# Side-chain changes in a minibinder against a heparinase II/III-like protein

The target is a heparinase II/III-like protein from Phyllobacteriaceae.

Target sequence: MIGGPRKVECRRDDGAGVHRFTASHNGYVSRFGLIHERALSLSEEGAVLEGIDRIVRPDGSPSTAVGDDAVAVRFHIHPDIDIYRDPEGRHILAGEATDTWLFTVEGIIPVVEESIFFAGLGGPRRSRQIVLYTTASEYPEIRWRLRRTHAINGNS

Starting binder sequence: GEEEEEEVYELAKELFKNNPDSDVAFEDEDDGISYVIVDSPAVKLVFLFVEFEDDPFYNAVFLASKKSGKPLFLNYVEII

Predicted starting complex, target first:
């Protein structure tokens, strides 16, 4: 059910060629004692999306809930998008008639798992997801990036 | 779970469809849904904030290609 209790703060700052969003919510406080803070930036062209996810105690300190603070950052990829590895082991998102994107993250090795994608007239489709698994105590701040490496040139 | 994830997908698709060429700074709906929409040359981004009664908050990013109109991904963070 959508519309339960929430405390969400969101700020948008645009400037220097970047759309920037910072947000936080306290939806995990009662169950986990943690706050999720998220900073996103999208370049003006839309060719670079960067994310910083912080999962910390309300005072900003790292989680002390060892064993109870597992975190997953999930990217459920459209079924028509393939996931490749480049020679450096970084993840490439590419597909027919789509731009090519490079996914990177600092200090965490992403895994690729099966997924279900809920987009399209035919209902859910099998796909893949990129997942960052960690704990808030081990890794309170997660920095990830999606950068376009090849643009499909459209003439119409 | 899967039910909440599907609702987030449907909401993101609805916002993308209803705002094809518009940039939305921040909207706070009375029904507990908040969103930002960024319209750029390469992609359209829908940034969603949805709370569920019995489940963790979904702070989701829906990213779609402007050229093809096709989604790239839905992203969110969960504590498990």
């Amino acid at each position: 059910m959508i519309g339960g209790p929430r405390k969400v703060e969101c700020r948008r700052d645009d400037g220097a060629g970047v759309h920037r969003f910072t947000a936080s919510h306290n939806g995990y406080v009662s169950r986990f004692g943690l706050i999720h803070e998220r900073a996103l930036s999208l370049s003006e062209e839309g060719a670079v999306l960067e994310g910083i996810d912080r999962i910390v105690r309300p005072d900003g300190s790292p989680s002390t809930a060892v064993g109870d603070d597992a975190v997953a950052v999930r990217f459920h990829i459209h079924p028509d998008i393939d996931i490749y590895r480049d020679p450096e082991g970084r993840h490439i998102l590419a597909g027919e008639a789509t731009d090519t994107w490079l996914f990177t993250v600092e200090g965490i090795i992403p895994v690729v798992e099966e997924s279900i994608f809920f987009a399209g007239l035919g209902g859910p489709r099998r796909s893949r997801q990129i997942v960052l698994y960690t704990t808030a105590s081990e890794y309170p701040e997660i920095r990830w990036r999606l950068r376009r490496t090849h643009a499909i040139n459209g003439n119409s | 779970g899967e039910e909440e994830e599907e609702e987030v997908y449907e909401l993101a698709k609805e916002l993308f469809k209803n705002n094809p060429d518009s940039d939305v700074a921040f909207e706070d709906e009375d029904d507990g849904i908040s969103y930002v929409i960024v319209d750029s040359p390469a992609v359209k981004l829908v940034f969603l904030f949805v709370e569920f009664e019995d489940d963790p908050f979904y702070n989701a990013v829906f990213l779609a290609s402007k050229k093809s109109g096709k989604p790239l991904f839905l992203n969110y963070v969960e504590i498990i």

All structures and binding outcomes here are predictions from a modelled interface, not measurements.

## 1. L74A and I79N

Both changes lie in the binder's last strand, where L74 pairs backbones with target H76 and I79 nestles among target Y28, F32, L34 and I55. The model estimates that this variant diminishes binding. A74 preserves the pairing, but N79 retains only F32, suggesting that a polar amide suits this hydrophobic patch poorly.

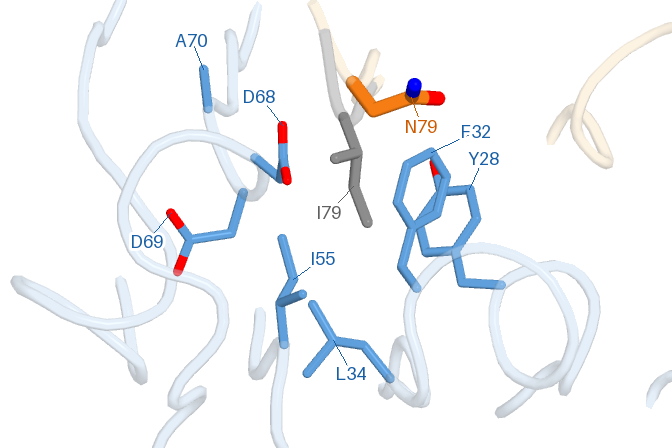
I79N near target Y28, F32, L34 and I55, with the old side chain gray, the new one orange and target residues blue. These views use one predicted model apiece and draw its polar contacts as dashes; the text follows the consensus of the predictions, so the two can differ.

## 2. N19S and N75S

Binder loop residue N19 has no stable partner, while N75 hydrogen-bonds to target R38 and the R74 backbone and rests against F75. With these changes, predicted binding holds steady. S75 keeps those interactions and adds a backbone hydrogen bond to R38, so a smaller polar group seems sufficient. The starting sequence remains the working design.

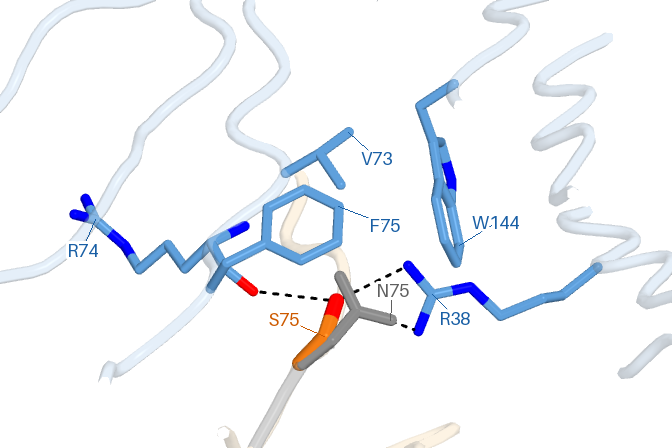
N75S with target R38, R74 and F75.

## 3. F57T and L74M

In the binder's fourth strand, F57 touches target H25 and makes a backbone hydrogen bond with Y28; L74 pairs with target H76. The variant keeps its predicted affinity. T57 still meets H25 and trades Y28 for a hydrogen bond to target R6. M74 preserves the pairing, as expected of a main-chain interaction.

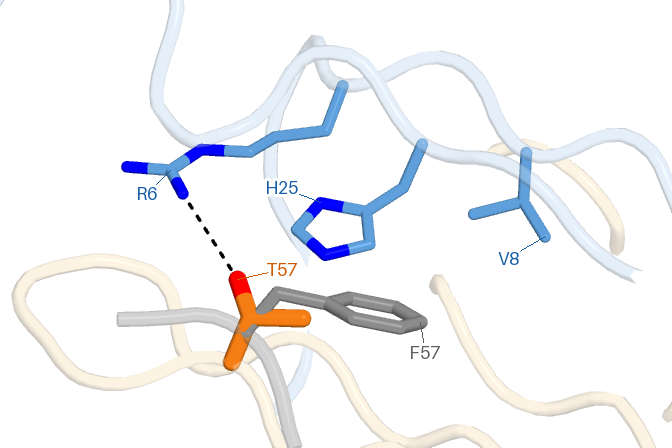
F57T with target R6, V8 and H25.

## 4. K70T and E78Y

Binder K70, in a loop, forms a salt bridge with target D80, and E78, in the last strand, forms one with target R74. Modelled binding after these changes is reduced. T70 touches target H78, and Y78 lies against A72 and hydrogen-bonds to R74. These neutral contacts apparently cannot replace the charge pairs.

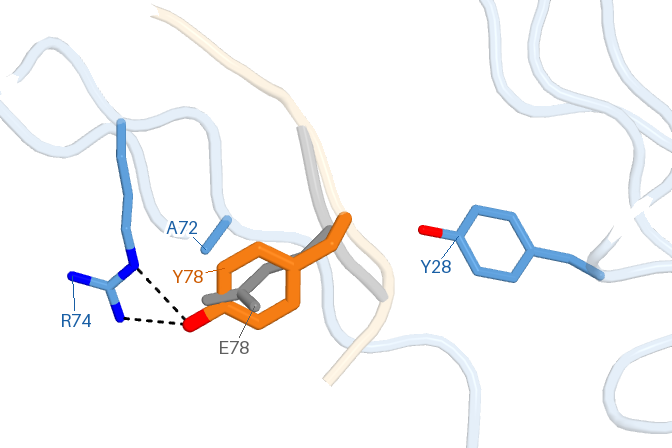
E78Y with target Y28, A72 and R74.

## 5. F52G and L72I

Binder F52, in the third strand, touches target M1, while L72 pairs backbones with target H78 and leans on W101. The predicted effect on target engagement is negligible. G52 gives up M1, which therefore looks dispensable. I72 keeps the leucine's contacts and reaches target I81, consistent with a site accepting either aliphatic shape.

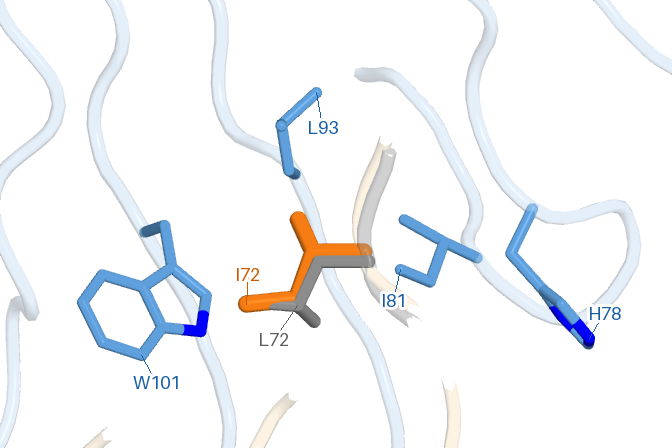
L72I with target H78, I81 and W101.

## 6. F52Y and K70N

These changes again replace the binder residues facing target M1 and D80. Carrying them, the binder is predicted to be weaker than the working design. Y52 finds no lasting partner, and N70 only grazes target A97. Since losing M1 is tolerated in variant 5, the missing salt bridge is the likelier cause.

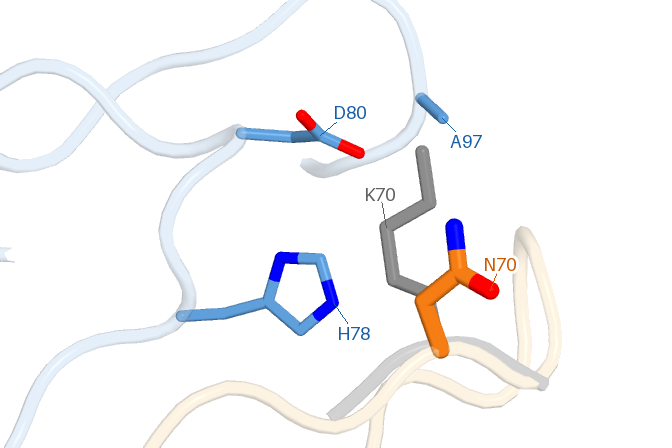
K70N with target H78, D80 and A97.

## 7. S40F and F73V

Binder loop residue S40 brushes target L42 and E44 to G46, while F73, in the last strand, sits against target F75, I77 and L146. The model estimates a large loss of binding. V73 no longer reaches L146. F40 meets target H19, L42 and G46, but the neighbouring binder residues P41 and A42 release target E45. An underfilled pocket, a disturbed loop or both could be responsible.

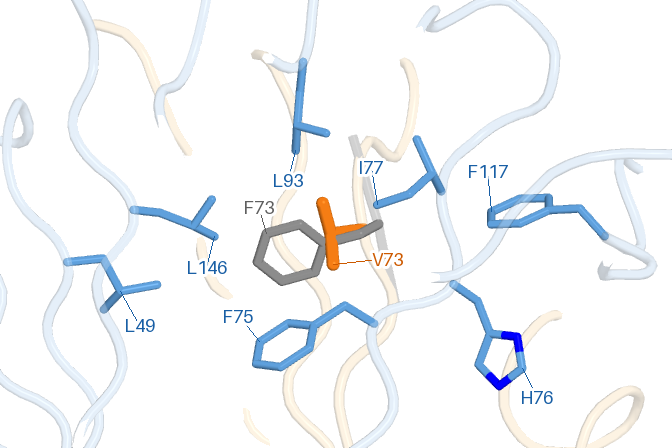
F73V with target F75, I77 and L146.

## 8. E51P and Y76E

Binder E51 skims the target's N-terminus. Y76 pairs backbones with target R74, lies against R74 and H76, and hydrogen-bonds to H76. With these changes, predicted binding weakens sharply. E76 keeps those partners and gains a salt bridge to R74, while P51 has no persistent contact. Proline may distort the third strand, or glutamate may cover less surface than the aromatic ring.

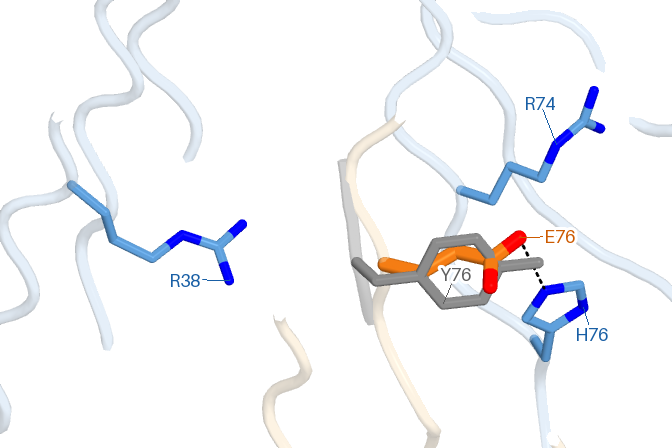
Y76E with target R38, R74 and H76.

## 9. L45A and F49W

In the binder's third strand, L45 touches target L49, and F49 touches target V8 and A23. The variant loses predicted affinity. A45 falls short of L49, W49 exchanges V8 for H25, and binder F47, between them, shifts from target A23 and R38 to L49. Resizing both neighbours probably upsets the fit of this hydrophobic row.

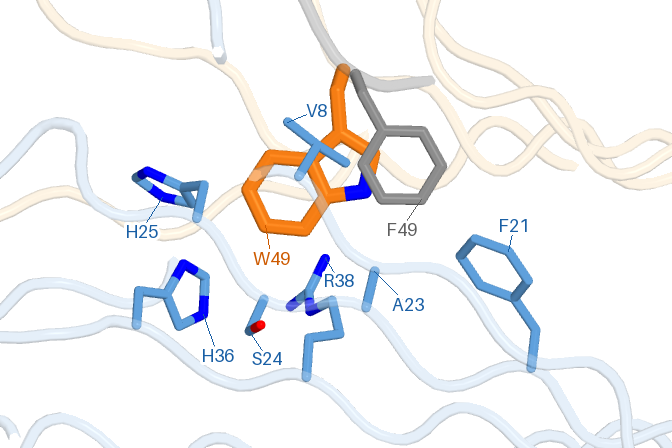
F49W with target V8, A23 and H25.

## 10. E5Y and Y9V

On the binder's first helix, E5 hydrogen-bonds to target H76 and touches F118, while Y9 contacts target H76, F117 and F118. Modelled binding afterwards is essentially unchanged. V9 retains only F118, but Y5 spreads over H76, I116 and F118 and hydrogen-bonds to the I116 backbone. The new ring may compensate for the lost one.

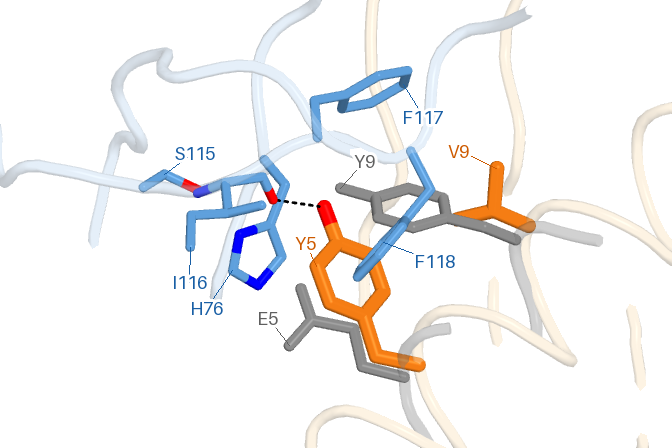
E5Y and Y9V with target H76, I116, F117 and F118.

## 11. P56E and N75S

Binder P56, in the fourth strand, lightly touches target Y28 and R31; N75 contacts target R38, R74 and F75. Predicted engagement improves, and this variant becomes the working design. S75 behaves as in variant 2, and E56 has no regular partner, so the contacts do not readily explain the gain. Removing proline may relax the strand, although P56E is not tested alone.

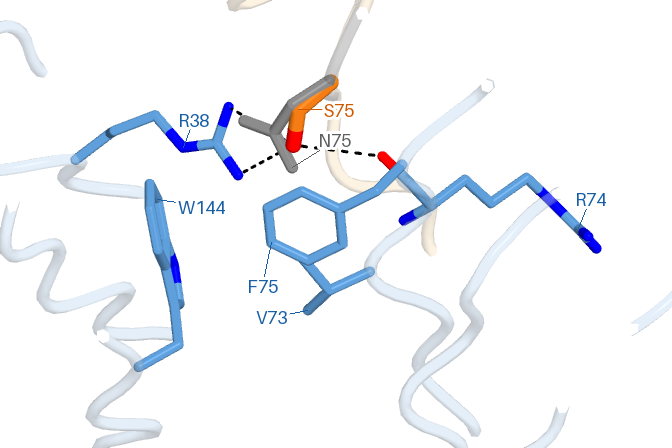
N75S with target R38, V73, R74 and F75.

## 12. G32E and F57S

Binder G32, in the second strand, makes no consistent contact, and F57 now rests on target H25 and G27. Carrying these changes, the binder is expected to match the working design. E32 also stays clear of the target, and S57 contacts it only faintly. Together with variant 3, this suggests that position 57 needs no ring.

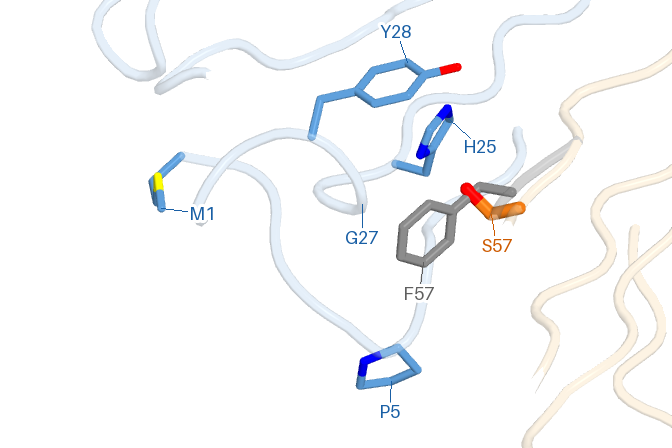
F57S with target H25, G27 and Y28.

## 13. Y9D and E51Q

In the working design, binder Y9 lies against target F117 and F118, and E51 forms a salt bridge with target R6. The model estimates that these changes diminish binding. D9 leaves F117 and hydrogen-bonds to the backbone of F118 and A119, while Q51 touches target P5. A carboxylate beside aromatic rings, with no compensating ring at position 5, may be costly, as may the lost salt bridge.

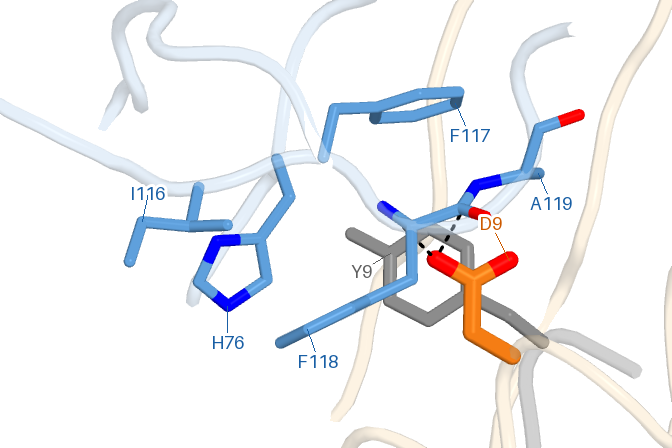
Y9D with target F117, F118 and A119.

## 14. K13E and I80N

Binder K13, on the first helix, hydrogen-bonds to the backbone of target F118, and the terminal I80 both pairs with and rests on target A70. With these changes, predicted binding improves, and both enter the working design. E13 bonds to the backbone of target G120, N80 keeps the pairing, and binder I79 gains contact with target I55. A polar terminus may let the strand settle better, but the two contributions cannot be separated.

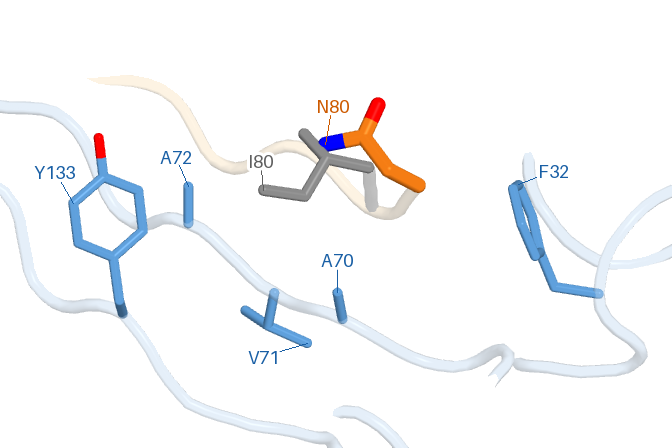
I80N with target F32, A70 and A72.

## 15. E5L and L74E

Binder E5 hydrogen-bonds to target H76 and touches F118, while L74 pairs backbones with H76. The variant loses much of its predicted affinity. L5 disengages, and E74 keeps the pairing while reaching target F117 and the F118 backbone. Partly burying a charge where neutral methionine is tolerated could outweigh these new contacts, and losing those of E5 may add to the cost.

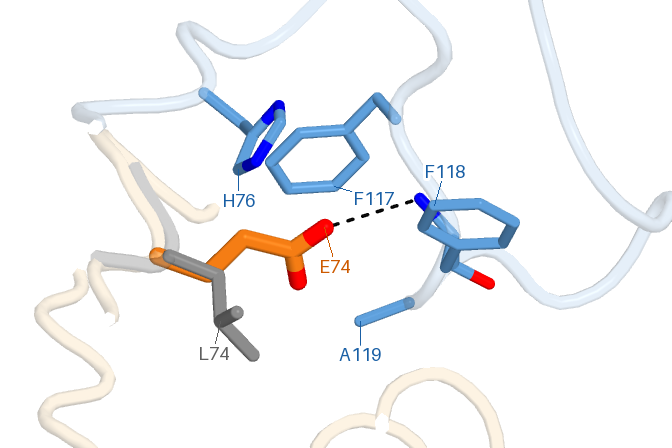
L74E with target H76, F117 and F118.

## 16. F57W and F73Y

Binder F57 touches target H25, G27 and Y28, and F73 sits against target F75, I77 and L146. Modelled binding after these changes is greatly reduced. W57 stays on H25 and G27, and Y73 keeps the same partners, although the hydrogen bonds from binder N59 to target H25 and binder V77 to target Y28 disappear. A buried hydroxyl at 73 or excess bulk at 57 could explain the loss.

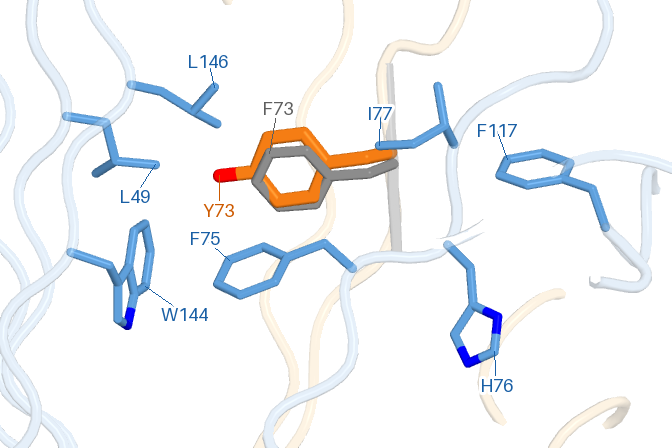
F73Y with target F75, I77 and L146.

## The final design and the target's preferences

The best design is variant 14, which carries K13E, P56E, N75S and I80N. It is predicted to bind better than the start, with a confidently modelled interface.

Final sequence: GEEEEEEVYELAEELFKNNPDSDVAFEDEDDGISYVIVDSPAVKLVFLFVEFEDDEFYNAVFLASKKSGKPLFLSYVEIN

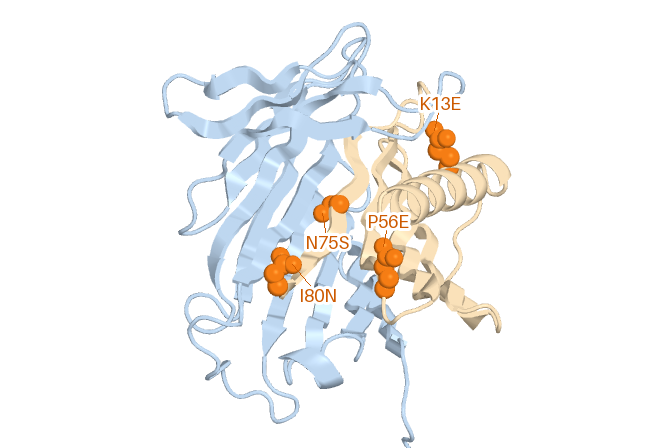
The final complex, with the target pale blue, the binder pale orange and side chains that differ from the start as orange spheres.

The predictions favor a binder whose last strand pairs, through its even-numbered positions 72 to 80, with the target backbone from H78 to A70. Along that strand they favor phenylalanine at 73 against target F75, I77 and L146, tyrosine at 76 over R74 and H76, and isoleucine at 79 beside Y28, F32 and L34. Position 72 accepts leucine or isoleucine, 74 leucine or methionine, and 75 a small polar side chain facing target R38.

Elsewhere, the predictions favor the hydrophobic row of binder L45, F47 and F49, an aromatic ring at 5 or 9 near target F118, and salt bridges from binder K70 to target D80 and binder E78 to target R74. Polar residues at 13, 56 and 80 accompany the predicted gains, while 52 and 57 tolerate small side chains.

The changes to avoid appear to be resizing F73 or adding a hydroxyl to it, placing acids at 9, 74 or 76, putting proline at 51, adding bulk at 40 and removing the charge pairs. Because every variant combines two changes, these assignments to individual positions remain inferences.